# Mutational analysis of a minibinder against a DUF4352 protein

The target was a DUF4352 domain-containing protein from Mycolicibacter longobardus; the sequence used may represent a single domain.

Target sequence: MNTGEAEAGPASPTVGSEGGFPDLNPVVGHGQTTGAGATITPHSFEYPTNRSPDFPAEKGQWAVLDGELCAGSEPINKTGYGFSLVDAEHHEYKPFDSSRPPFSPSITGTGTLLPSECTRGLVAFDVPQGTNIVFVRWEYPGDGGPLRWAVS

Starting minibinder (79 residues): LDEAFLEKFKDIEFNDEEIEILKNLDLNSPEKKKKLWKVLVKHFKEMGENIDDFSSDDRQKLIFAIKEDFVRMQWRKRQ

Predicted structure:
């Protein structure tokens, strides 16, 4: 009755998590902290997207990221330009030009997030058809290196 | 371009007019970003670096890094 199921051997080793594995990536949906103390959260990633764009993608199709930035104890730029996508072949895709966002509301506002302020909005990427995106990435100079999230 | 290069702007001493450009920079305004870009091209040339050929993306990264550092420095001076 009780065990048609073999128990697995010892659980996979738990990695020492005290800042030791910069390449161990959580999935999209989790917040991560930059070296400057800001919290960056890609809440969701849609590729393809069910959202209706204001205009079609020029090169391929729209991928859409619902991102959130929260400043820590110091100000940060109010911008989604630190985000990028990485495909299975290691190509990087930058955000579409924020001067004309294809989706609303977008992060492409202006100005500064003062300490403890947050902004949330959409970031669009014009991605070639058939591209296998595997990571969402955040990177700014002087910010302690890139953050990455696995696209599940 | 790598992170070490993108931090070279910290060696720039901006004059009062250039500081006003930074204060009024609107990251969604192509015109205001272009105004700052001309300033940066001049300063990097004086430092022996040519940035005229930067891609649109690399230009955005440099402009954003400079604006963020500027705002942080102003904030720290008020502490």

The site consisted of target loops, including Ser73–Gly82, Lys94–Ser99, Thr108–Pro115 and Glu139–Asp143. The starting binder met it mainly through helix 4 and a loop carrying Asp26, Leu27 and Asn28. Every structure and binding outcome described here was computationally predicted, not measured. Each design was made from, and compared with, the best design up to that point, called the parent.

## 1. N28G, F64M and V71I

Together, N28G, F64M and V71I were predicted to strengthen binding. In the binder loop, Gly28 gave up hydrogen bonds to target Ser98 and the backbone of Thr108 and Gly109. On helix 4, Phe64 had rested against target Thr79, Tyr81 and Tyr140, whereas Met64 met Tyr140 and Pro141. Ile71 kept valine's contacts with target Pro75 and Thr112 and added Ile76 and Asn77. The binder also shifted, and no single mutation could be credited. All three were carried forward.

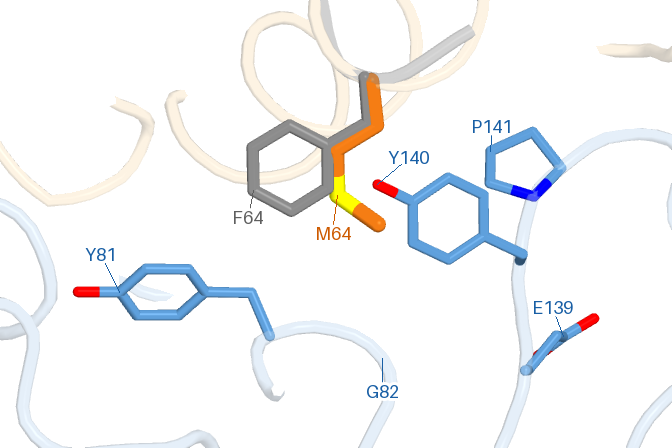
F64M near target Tyr81, Tyr140 and Pro141, with the old binder superposed on the new pose (old side chain gray, new orange, target residues blue). Only one of the repeated predictions is pictured each time, with dashes for its possible hydrogen bonds; only those that persist from model to model count as bonds in the text.

## 2. I71F

With I71F, predicted affinity was lower. Ile71 of helix 4 had fitted against target Pro75, Ile76, Asn77 and Thr112, but the mutant could not be placed reliably. The aromatic ring may have been too bulky for this space.

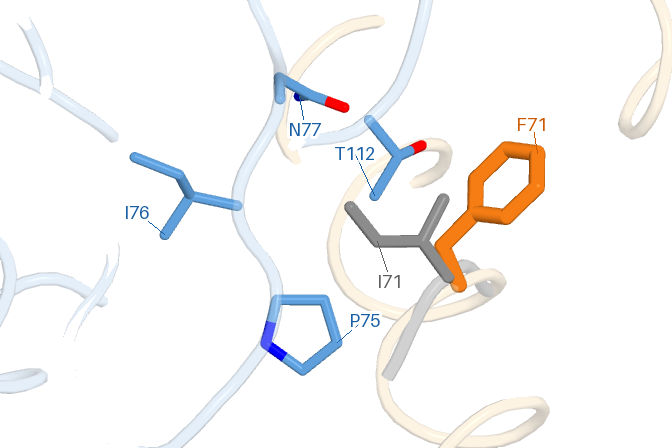
I71F beside target Pro75, Ile76, Asn77 and Thr112.

## 3. K33T

K33T left predicted binding essentially unchanged. Neither lysine nor threonine at this helix 3 position touched the target consistently, and the parent was retained.

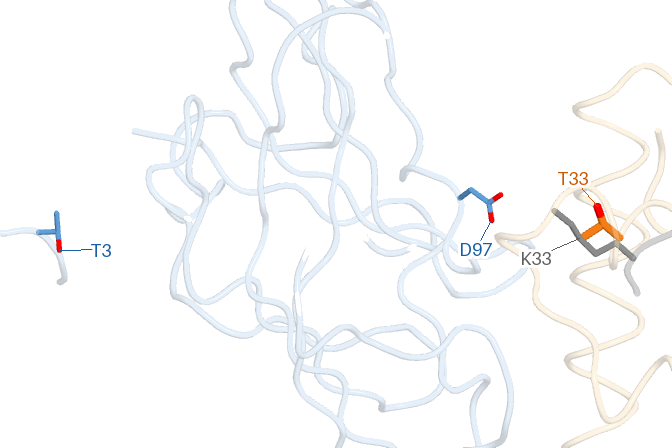
K33T with target Thr3 and Asp97.

## 4. I71Y

The I71Y design was predicted to bind far worse. Isoleucine's fit between target Pro75–Asn77 and Thr112 gave way to an uncertain binding arrangement. Alongside I71F, this suggested room for a compact branched side chain but not a ring; tyrosine's hydroxyl might also have been costly to bury.

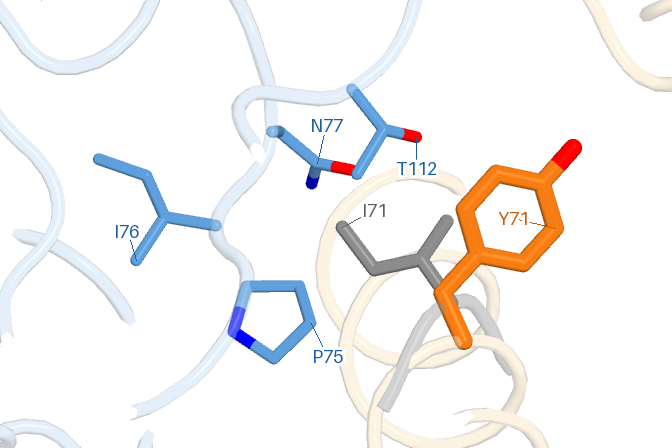
I71Y beside target Pro75, Ile76, Asn77 and Thr112.

## 5. G28L

G28L sharply decreased predicted affinity. Gly28 in the binder loop had only grazed target Tyr81, Asp97, Ser98 and Ser99, and with leucine no dependable complex emerged. A hydrophobic side chain probably suited these largely polar surroundings poorly, since it would cover polar groups without offering hydrogen bonds.

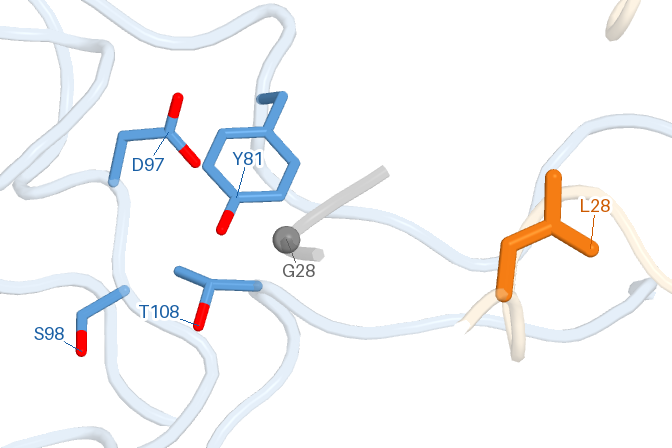
G28L superposed on the parent's pose, with target Tyr81, Asp97, Ser98 and Thr108.

## 6. W75E

Predicted binding was much weaker with W75E. Trp75 of helix 4 had lain against target Pro75 and Pro115, whereas the mutant's placement was unresolved. Proline rings pair well with aromatic faces, which a flexible, charged glutamate presumably could not replace.

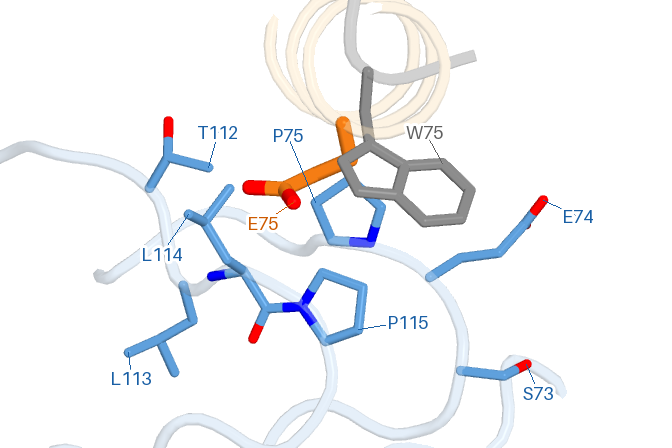
W75E superposed on the parent's pose, with target Glu74, Pro75, Leu114 and Pro115.

## 7. G28D

G28D increased predicted affinity. Where glycine had made only glancing contact, Asp28 hydrogen-bonded to target Tyr81, Ser98 and the Gly109 backbone, and nestled against Ser99 and Thr110. Binder Leu27 gained contact with target Asn77 and a backbone hydrogen bond to Gly109, while binder Leu6 met target Pro141. Because aspartate and leucine branch similarly, their contrast pointed to hydrogen bonding, rather than simple space filling, as the likely benefit. This design became the parent.

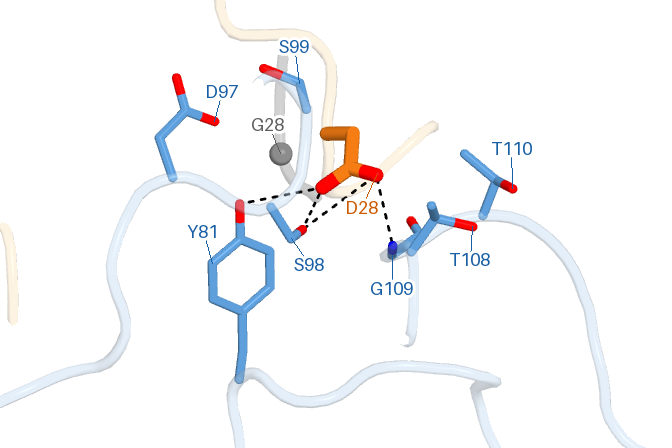
G28D among target Tyr81, Asp97–Ser99 and Thr108–Thr110.

## 8. E68Q

Predicted binding was stronger with E68Q. On helix 4, glutamine preserved glutamate's contacts with target Ile76 and Tyr140 and its hydrogen bond to the Asn77 backbone, although another bond to Asn77 was lost. It also removed a negative charge close to target Asp143, plausibly relieving repulsion. Binder Arg72 gained a hydrogen bond to the backbone of target Pro75. The mutation was kept.

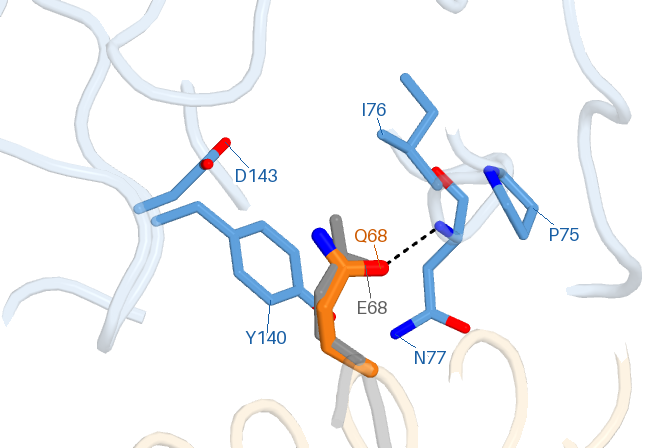
E68Q with target Ile76, Asn77, Tyr140 and Asp143.

## 9. W75Y

W75Y gave about the same predicted affinity as the parent. Tyrosine lost tryptophan's contact with target Leu114 but still covered Pro75 and Pro115. Set against W75E, this suggested that an aromatic face on the prolines was the important feature. Trp75 was retained in the binder.

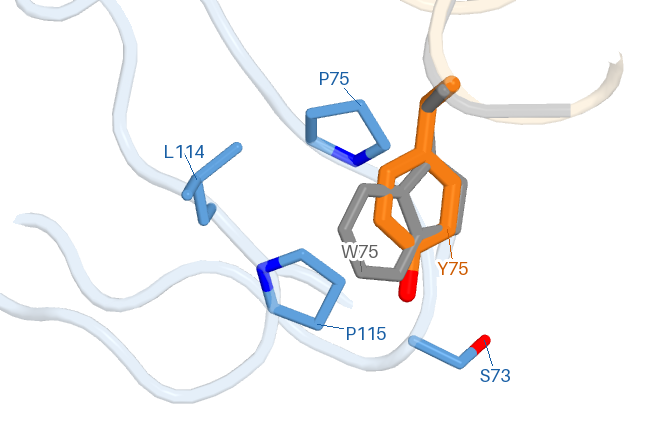
W75Y with target Ser73, Pro75, Leu114 and Pro115.

## 10. D69H

D69H made no appreciable difference to predicted binding. Although on helix 4, neither residue formed a persistent target contact, and the mutation was not adopted.

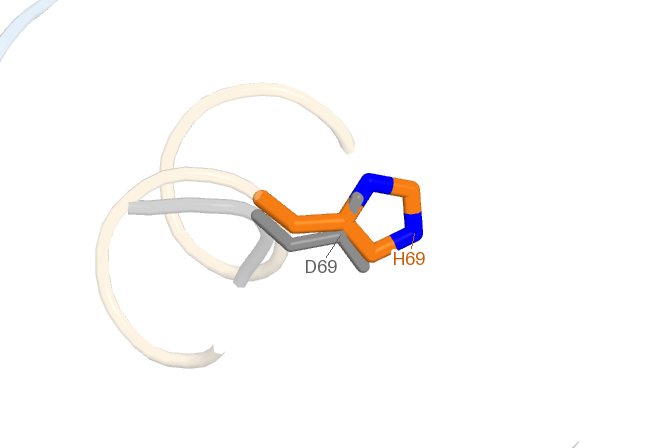
D69H, with no target residue near enough to be drawn.

## 11. D26Y

D26Y was predicted to weaken binding. Both residues at this loop position leaned on target Thr110. Binder Asp28, however, lost its hydrogen bond to target Tyr81, while binder Gln68 gained one to target Asp143. The larger side chain may have disturbed the seating of the loop.

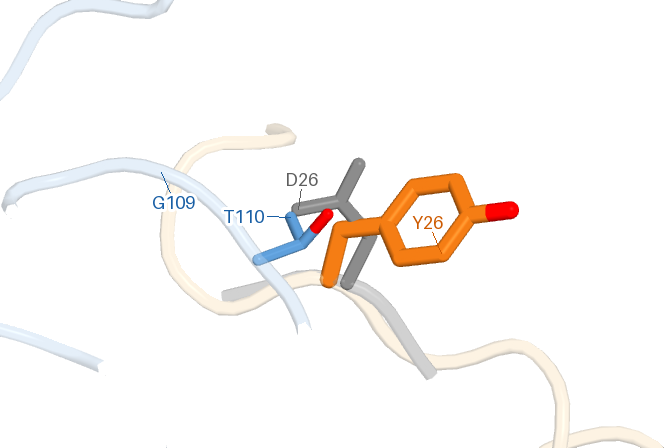
D26Y beside target Gly109 and Thr110.

## 12. L27I

Predicted affinity decreased with L27I. Leucine in the binder loop had touched target Asn77, Thr79, Tyr81 and Gly109 and made a backbone hydrogen bond with Gly109; isoleucine reached only Asn77 and Thr79. Neighboring Asp28 also lost its bond to target Tyr81 and its contact with Ser99. Branching closer to the backbone apparently fitted this loop less well.

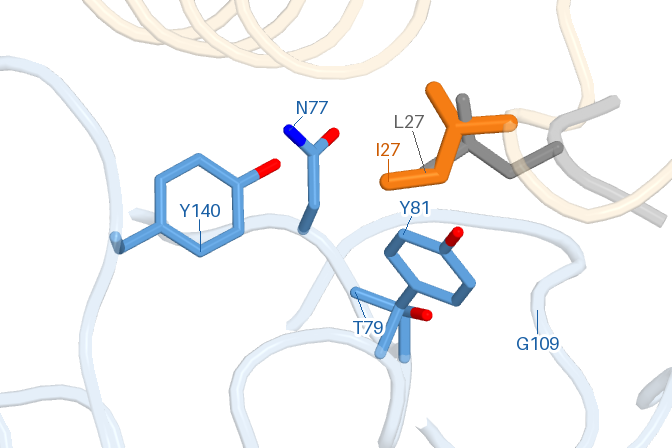
L27I with target Asn77, Thr79, Tyr81, Gly109 and Tyr140.

## 13. D26H, D57L and D58H

The design combining D26H, D57L and D58H was predicted to bind worse. His26 in the loop stayed against target Thr110. On helix 4, position 57 exchanged target Lys94 for Glu92, and position 58 still lacked a stable contact. Binder Lys33 and Lys61 gained salt bridges to target Asp97 and Glu92, respectively, but Lys61 also approached the like-charged target Arg137. Binder Asp28 lost contact with target Ser99 and hydrogen bonds to Tyr81 and the Gly109 backbone. These losses may have outweighed the gains, though no one mutation could be blamed.

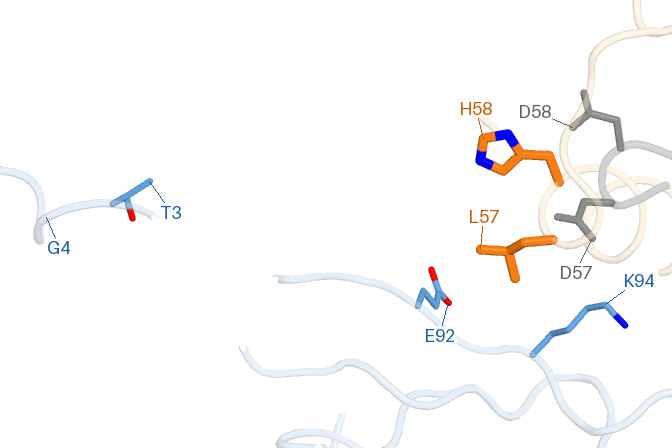
D57L and D58H with target Thr3, Gly4, Glu92 and Lys94.

## 14. D57E

With D57E, predicted binding was comparable to the parent's. Aspartate on helix 4 had rested against target Lys94, whereas glutamate kept the charge but only brushed it. Close packing there seemed unimportant, and the parent was retained.

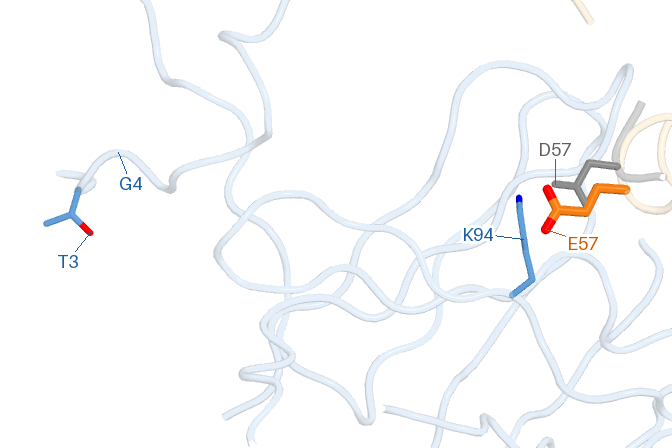
D57E with target Thr3, Gly4 and Lys94.

## 15. E3H

Predicted affinity held steady with E3H. Glu3 of helix 1 had sat near the like-charged target Glu139, which histidine scarcely contacted. Any repulsion at this position was probably minor, and the mutation was not carried forward.

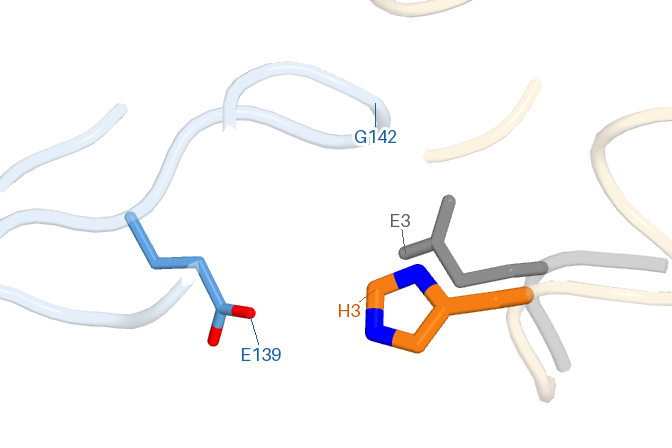
E3H with target Glu139 and Gly142.

## 16. K67L

K67L gave higher predicted affinity and was kept. Both side chains at this helix 4 position lay against target Asn77. Binder Gln68 gained a hydrogen bond to target Asp143, while binder Leu27 lost its backbone bond to target Gly109 and Asp28 its packing there. These contacts did not clearly explain the result; leucine may have provided similar packing without the cost of partly burying a charge.

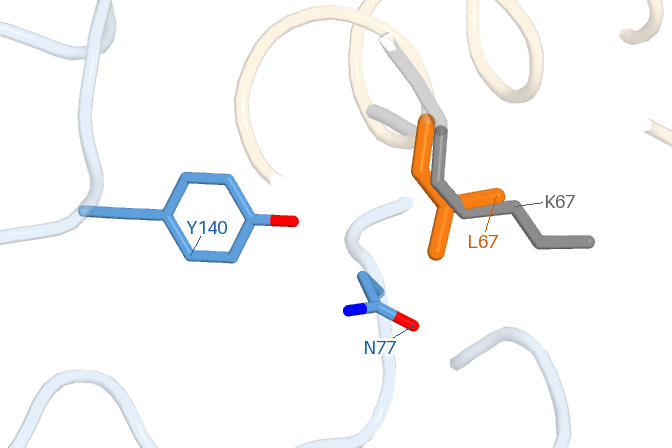
K67L beside target Asn77 and Tyr140.

## Final design

The best design, design 16, carried N28D, F64M, K67L, E68Q and V71I relative to the start, and its predicted binding was far stronger, with a confidently modelled interface.

Final sequence: LDEAFLEKFKDIEFNDEEIEILKNLDLDSPEKKKKLWKVLVKHFKEMGENIDDFSSDDRQKLIMAILQDFIRMQWRKRQ

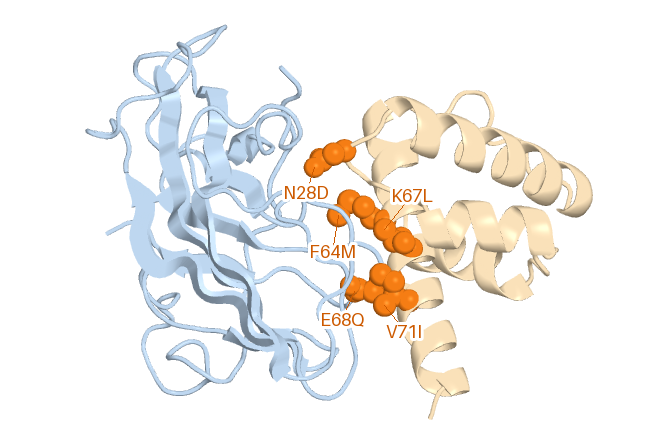
The final complex, with the target pale blue, the binder pale orange and side chains that differ from the start as orange spheres.

## What the target wants from a binder

The predictions favored an interface carried by binder loop 26–28 and one face of helix 4. In the loop, they preferred aspartate at 26 beside target Thr110, leucine at 27 against Thr79 and Tyr81, and aspartate at 28 hydrogen-bonding to Tyr81 and Ser98, despite the nearby charge of target Asp97.

On helix 4, they favored hydrophobic leucine at 67 against target Asn77, neutral glutamine at 68 near Asp143, a compact aliphatic residue at 71 between Pro75 and Thr112, and an aromatic ring at 75 over Pro75 and Pro115. Binder Met64 covered target Tyr81, Tyr140 and Pro141, and binder Arg72 and Arg76 formed salt bridges with target Asp143 and Glu74, although these positions were not tested individually. Single mutations at binder positions 3, 33, 57 and 69 mattered little.

The predictions argued against tyrosine at 26, isoleucine at 27, glutamate at 68 and phenylalanine at 71, and most strongly against leucine at 28, tyrosine at 71 and glutamate at 75.